The target is a YlxR domain-containing protein from Cyanobacteriota: MNERPILRRCVACRQLLDRRQLWRVVRDHRDGVLLDTGMGRSAYLCPTEDCLEEARRRKRLQKALRCQVPDAVITVLQERFSPGTGVSAEAN

The starting binder is a nanobody (VHH): EVQLVESGGGLVQAGGSLRLSCAASGFLVSTYVMGWYRQAPGKQRVVVASINLRGSTKYPDSVKGRFTISRDNAKNTVYLQMNSLKPEDTAVYYCAKPDGVVPPSYHWGQGTQVTVSS

Folding the sequences together gives this model.
Amino acid sequence: MNERPILRRCVACRQLLDRRQLWRVVRDHRDGVLLDTGMGRSAYLCPTEDCLEEARRRKRLQKALRCQVPDAVITVLQERFSPGTGVSAEAN
Amino acid sequence: EVQLVESGGGLVQAGGSLRLSCAASGFLVSTYVMGWYRQAPGKQRVVVASINLRGSTKYPDSVKGRFTISRDNAKNTVYLQMNSLKPEDTAVYYCAKPDGVVPPSYHWGQGTQVTVSS
């Protein structure tokens, strides 16, 4: 009954979607740019290759967050679409 | 808040099958690379199955052909079907969601015990 969505707009495709369907990229005042955690200015992005590439090409995350976004953040998001590395002996 | 709850473990004879479930809340299982891990006594936790956003799966050679990871987006649940079980598969099995950027951290469930007797 109290399951009405909280809507947010993807910075790439501009669609208004349930925030649970979106990745949240956060400019945390203490810890820099984080994914799905932290306190501060946030940008939301569809978890699709098209939206990620548009955001990368057009600097949509950087514009929405008003800061540089480290390459490591983009790399982590890109790797979510990779087949994976297979077995990892260490998962802590 | 992220929560992962594993279930479906138990005692099974070698050659048998079990299906593990990982019920997730606080996020959609379809938007992250999800994984099943196991930890045998005295050993470190190792991955036994993963599924990415495109539905592509990966398995180590030790379980390939016997284990299948899948997910049900409507129930927000990830499954591990384990067939042809061996005593070497005895472990606590965990479901995990990656979190953070670098280094990655994981949200873990409480784990479910699987014991395979000969």

The site on the target includes strand residues Trp23, Leu34 and Leu35, loop residue Asp36, and helical residues Glu49, Arg80 and Phe81, mixing nonpolar surface with both charges. Numbering is sequential along each chain, not by an antibody scheme. Every structure, and every verdict on binding, is computed rather than measured. Each mutant is built on and compared with the best design so far, called the reference.

## Mutant 1

Q: What happens to binding if we go with L53A in CDR2?

A: It is predicted to weaken. Binder Leu53 rests against target Trp23, Arg80 and Phe81, and alanine is probably too short to fill that space, though the mutant cannot be placed reliably. We keep leucine.

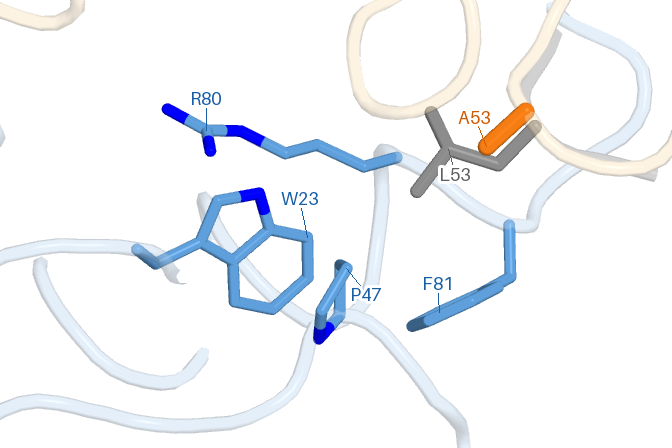
L53A laid onto the earlier pose, with the old side chain gray, the new one orange, and target Trp23, Arg80 and Phe81 blue. Here and below, any dashes link polar atoms that lie close in one sampled model; the description keeps to bonds found in a majority of the models.

## Mutant 2

Q: Will the target be bound less tightly after Y32E in CDR1?

A: No, about equally tightly in the prediction. Binder Tyr32 hydrogen-bonds to target Asp36 and leans on Arg80. Glutamate forms a salt bridge with that arginine but brings negative charge near the aspartate, while binder Val101 loses target Leu34 and Leu35. Gain and losses may cancel, and the reference stays.

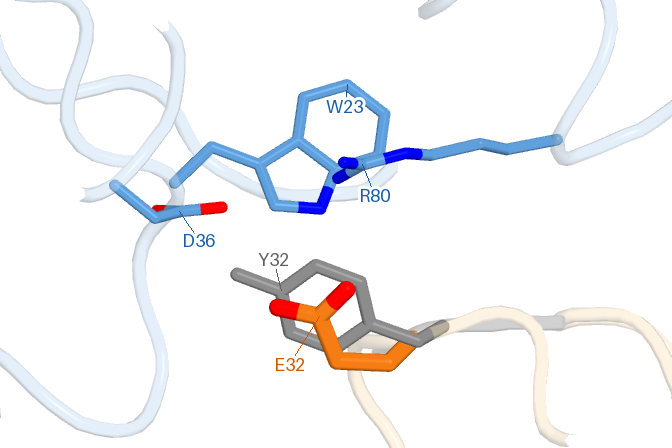
Y32E beside target Trp23, Asp36 and Arg80.

## Mutant 3

Q: Does V101Y in CDR3 give the target a stronger partner than the reference?

A: Yes, a stronger one is predicted. Binder Val101 touches target Leu34, Leu35, Ala72 and Val73, whereas tyrosine keeps only Leu34 here. A broad ring could suit this nonpolar patch, but the contacts do not explain the gain. V101Y is carried forward.

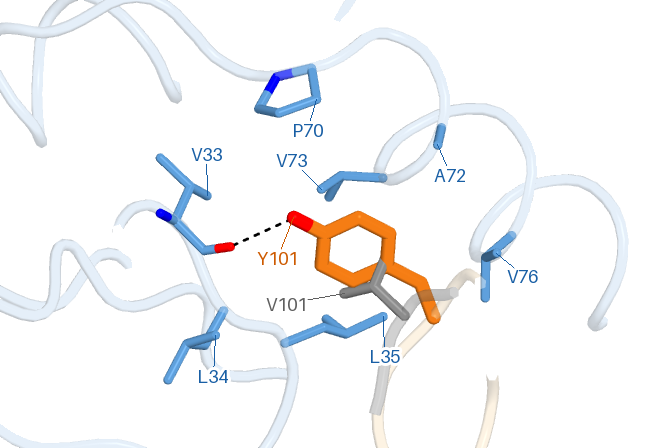
V101Y with target Leu34, Leu35, Ala72 and Val73.

## Mutant 4

Q: Would you expect T31I+P104E+Y106F to loosen the binder's hold?

A: No, the modelled hold tightens. In CDR1, Ile31 keeps threonine's backbone hydrogen bond to target Trp23 and its contact with Pro47, and its larger nonpolar side chain adds packing against Gln21 and Trp23. The two CDR3 positions make no lasting target contact before or after. Elsewhere, binder Lys58 gains a hydrogen bond to the target backbone while Leu53 loses one.

Ile31 is a plausible contributor, but no swap is isolated. All three enter the reference.

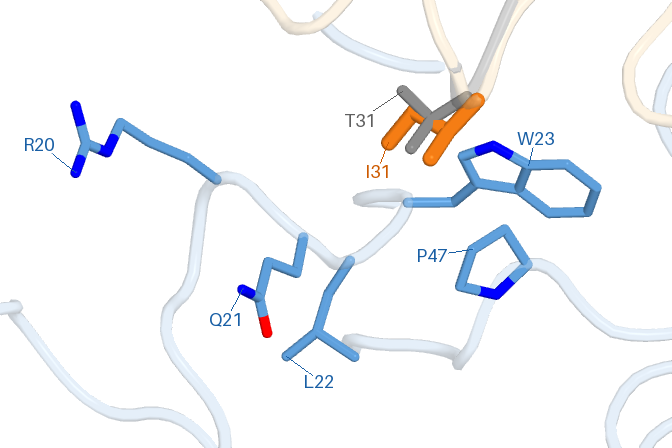
T31I with target Gln21, Trp23 and Pro47.

## Mutant 5

Q: Does Y32I make this a better or a worse binder?

A: A worse one, by prediction. Isoleucine still meets target Arg80, but gives up tyrosine's contact with Trp23 and hydrogen bond to Asp36. Unlike glutamate, it offers no polar interaction in exchange, which may explain the difference. Tyr32 stays.

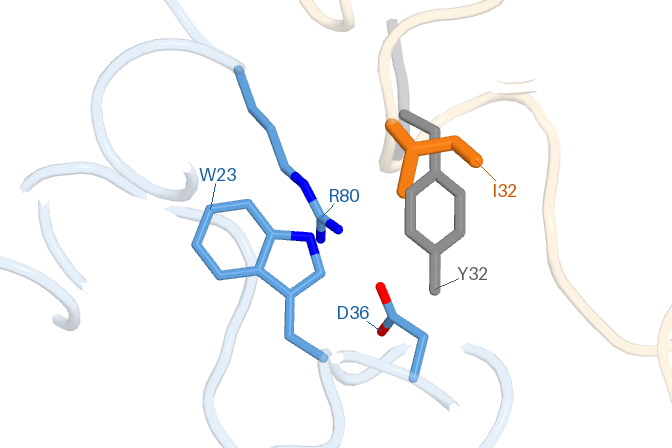
Y32I near target Trp23, Asp36 and Arg80.

## Mutant 6

Q: What happens to binding with I31M?

A: Very little; predicted binding is roughly unchanged. Methionine preserves isoleucine's contacts and also reaches target Leu22, while binder Leu28 loses target Arg20. Either nonpolar side chain seems to serve, and the reference keeps Ile31.

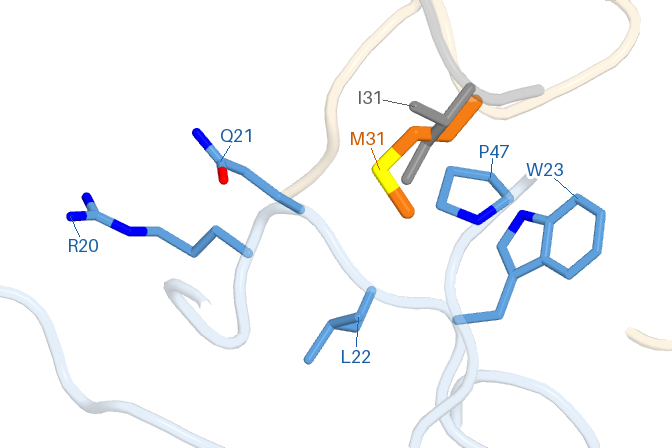
I31M with target Gln21, Leu22, Trp23 and Pro47.

## Mutant 7

Q: Will the target be held less tightly after L28F in CDR1?

A: Yes, less tightly, as computed. Leucine and phenylalanine both lie against target Arg20 and Gln21, so the local contacts leave this unexplained. Perhaps the rigid ring fits those flexible polar side chains less well. We retain Leu28.

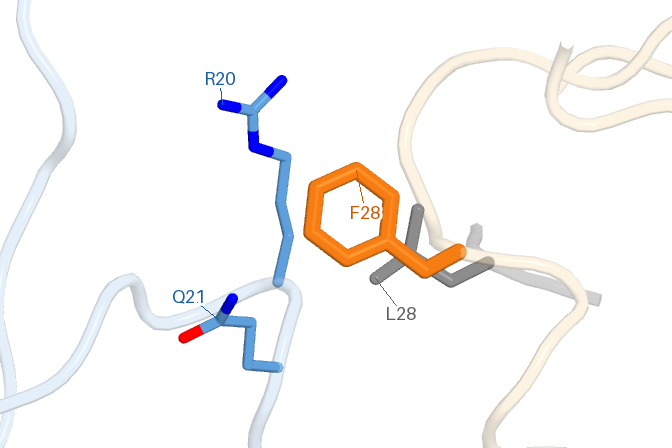
L28F beside target Arg20 and Gln21.

## Mutant 8

Q: Does V33Y in the binder's CDR1 offer the target a stronger partner?

A: No, a weaker one is predicted. Valine sits against target Arg80; tyrosine instead reaches the target loop at Gly84 and Thr85, hydrogen-bonding to the latter. Those bonds apparently do not repay the loss of compact packing on the helix. The reference is unchanged.

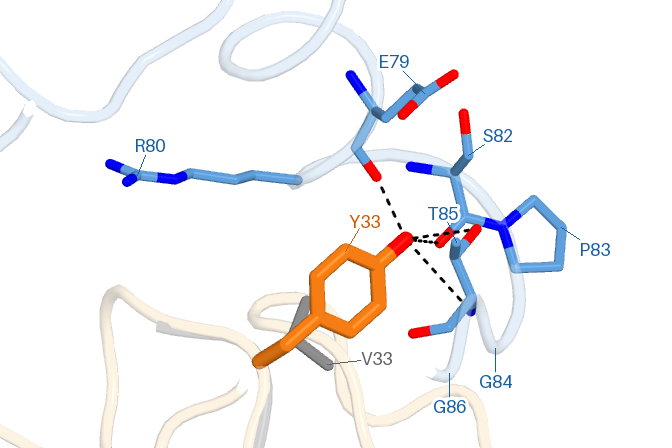
V33Y with target Arg80, Gly84 and Thr85.

## Mutant 9

Q: Would you expect D99Q in CDR3 to loosen the hold?

A: No, the predicted hold becomes much tighter. Binder Asp99 has a salt bridge to target Arg80, which neutral glutamine gives up to settle against Asp36 and Thr37. The binder repositions, and its Lys97 and Leu53 gain hydrogen bonds to the backbones of target Asp36 and Arg80, respectively.

In the starting design Asp99 lies near the target's Asp36, so relief of charge repulsion is a reasonable inference. D99Q joins the reference.

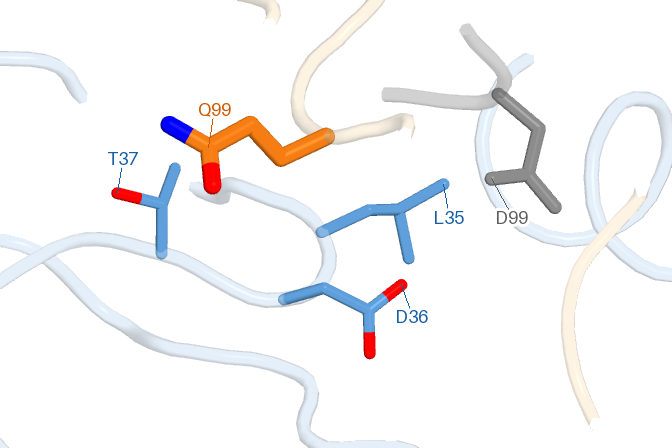
D99Q, with the old binder laid onto the new pose, beside target Leu35, Asp36 and Thr37.

## Mutant 10

Q: Is the binder better or worse with Y32D+N52T+R54V?

A: Far worse, in the prediction. Binder Asp32 forms a salt bridge with target Arg80, but trades the hydrogen bond to Asp36 for an encounter between like charges. In CDR2, Thr52 meets target Phe81 and Pro83, which asparagine only grazes, while Val54 keeps Phe81 but loses arginine's salt bridge to Glu49.

The pose moves, bringing binder Lys97 near the similarly charged target Arg80. Poorer charge matching may be responsible, though we cannot single out one swap. None is kept.

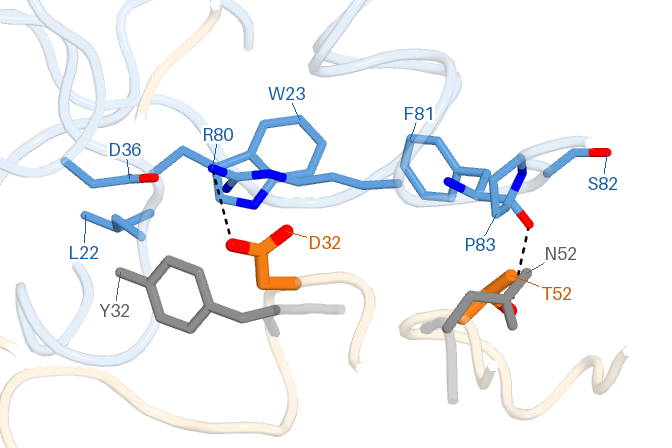
Y32D+N52T with target Asp36, Arg80, Phe81 and Pro83.

## Mutant 11

Q: What happens if we go with P98Y in CDR3?

A: Computed binding gets much weaker. Binder Pro98 only brushes target Asp36. Tyrosine reaches target Val87 instead, the binder shifts, and its Lys97 loses the hydrogen bond to the Asp36 backbone. Because proline restricts backbone motion, it may matter by shaping CDR3, and it stays.

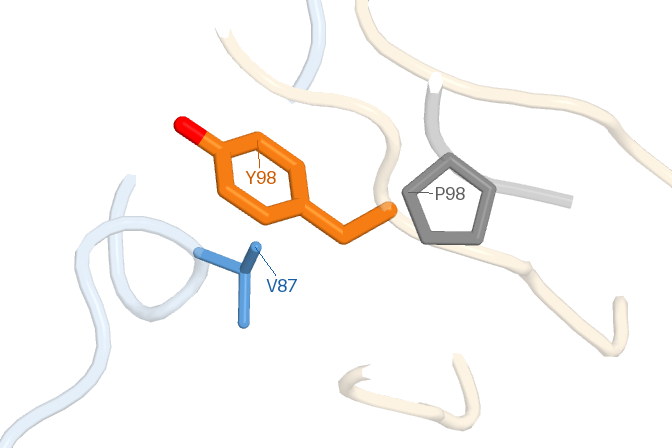
P98Y with target Val87.

## Mutant 12

Q: Will the target be bound less tightly after Y101V, which restores the starting residue?

A: Yes, far less tightly, as modelled. In the current reference, Tyr101 hydrogen-bonds to the backbone of target Val33 and covers Leu34, Leu35, Val73 and Val76. Valine, in an altered pose, touches target Leu35, Ala72 and Val73, but its side chain cannot hydrogen-bond. Tyrosine is thus favored in two backgrounds, here probably for both reach and polarity, and we keep it.

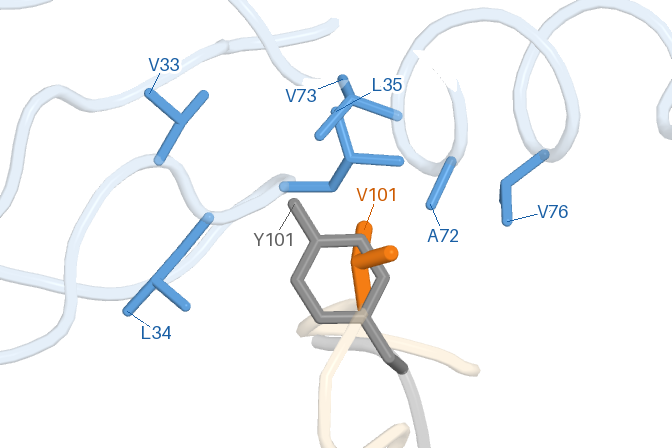
Y101V with target Val33, Leu34, Leu35, Val73 and Val76.

## Mutant 13

Q: Does Y32R give the target a stronger partner?

A: No, a much weaker one is predicted. Arginine might seem a match for target Asp36, but binder Tyr32 also touches target Arg80, which could repel it. With no trustworthy pose for the mutant, that remains conjecture. The reference stands.

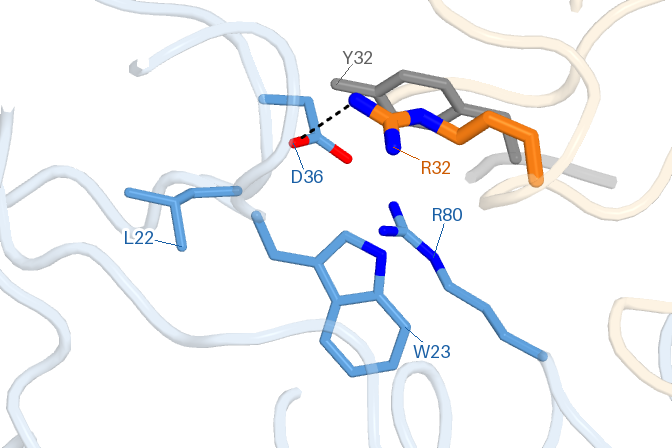
Y32R near target Trp23, Asp36 and Arg80.

## Mutant 14

Q: Would you expect N52S in CDR2 to loosen the hold?

A: No, the computed hold is about the same. Binder Asn52 skims the target from Arg80 to Pro83. Serine contacts target Ser82, and in the shifted pose binder Ser56 meets Pro83. This lightly engaged position seems to accept either small polar residue. Asn52 remains.

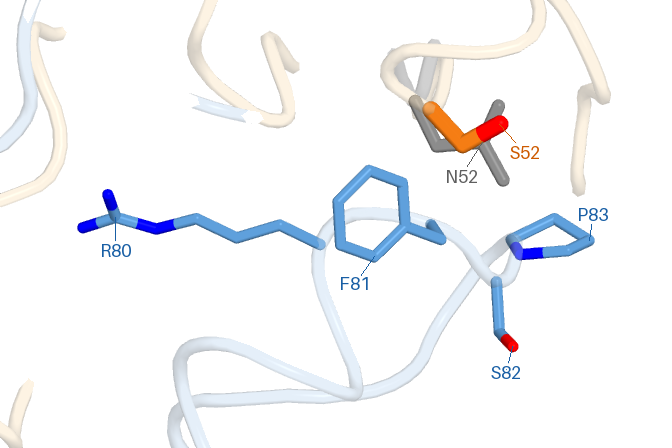
N52S beside target Arg80, Phe81, Ser82 and Pro83.

## Mutant 15

Q: Does Y32W turn this into a better or a worse binder?

A: A far worse one, by prediction. Tryptophan lies against target Trp23, Asp36 and Arg80 but lacks tyrosine's hydrogen bond to Asp36. The binder moves, its Ile31 loses packing on target Leu22 and Trp23, and its Lys97 loses the bond to the Asp36 backbone. The larger ring probably disturbs its neighbors, and the swap is dropped.

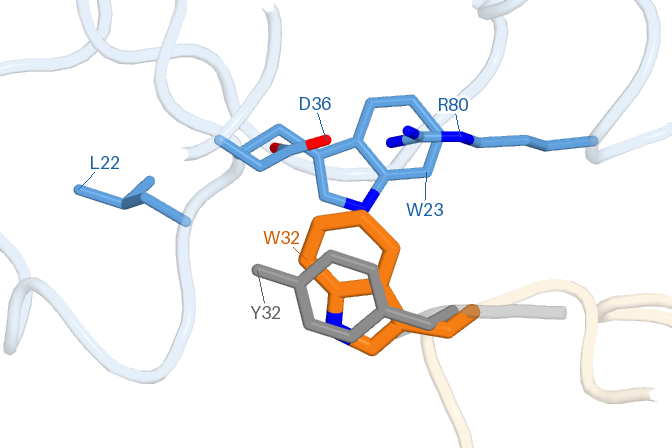
Y32W with target Leu22, Trp23, Asp36 and Arg80.

## Mutant 16

Q: What happens to binding with Y32K?

A: It is predicted to weaken greatly. Lysine removes the ring that sits against target Asp36 and Arg80 and, like arginine, may put positive charge too near the latter. The mutant's placement is too uncertain to confirm this. We keep Tyr32.

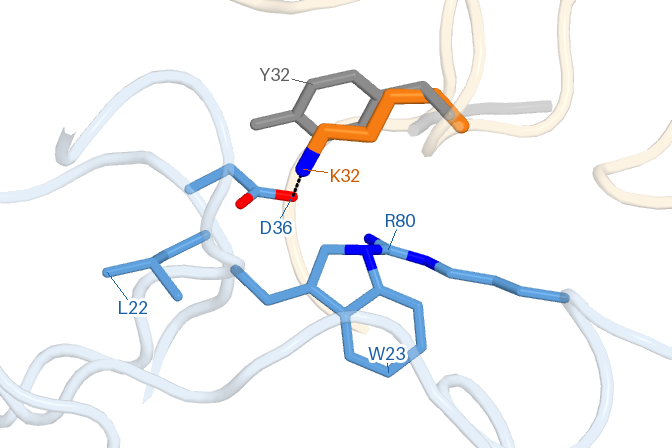
Y32K near target Trp23, Asp36 and Arg80.

## What the target wants

The best design carries T31I+D99Q+Y106F together with V101Y and P104E, and is predicted to bind far better than the start, with a confidently modelled interface.

Its sequence is: EVQLVESGGGLVQAGGSLRLSCAASGFLVSIYVMGWYRQAPGKQRVVVASINLRGSTKYPDSVKGRFTISRDNAKNTVYLQMNSLKPEDTAVYYCAKPQGYVPESFHWGQGTQVTVSS

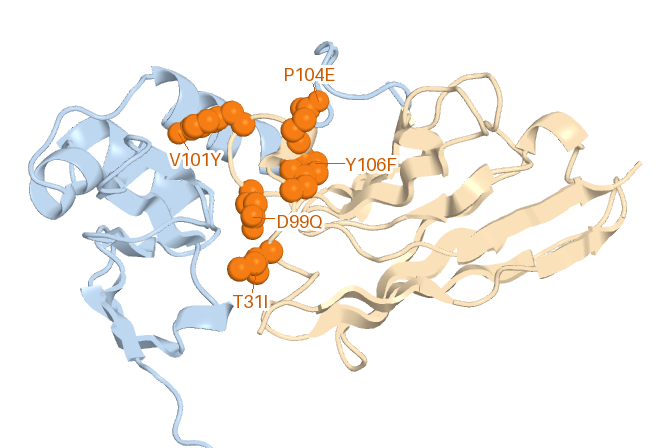
The whole final complex, target pale blue and binder pale orange, with side chains that differ from the start as orange spheres.

In CDR1, the predictions favor leucine at 28, isoleucine or methionine at 31 against target Trp23 and Pro47, and compact valine at 33. Position 32 favors tyrosine, which hydrogen-bonds to target Asp36 while resting on Arg80. Only glutamate comes out comparable there, and it is tried only in the starting design.

In CDR2, they favor Leu53 against target Trp23, Arg80 and Phe81, with asparagine or serine at 52. Binder Arg54 pairs with target Glu49, though it is never swapped alone.

In CDR3, they favor proline at 98, neutral glutamine at 99 beside target Asp36, and tyrosine at 101 on the nonpolar patch around target Leu34 and Val73. Binder Lys97, Gly100 and Tyr101 also hydrogen-bond to the target's backbone.

The predictions argue against shrinking Leu53 or Tyr101, returning aspartate to 99, introducing aromatic rings at 28, 33 or 98, and placing isoleucine, tryptophan or a positive charge at 32.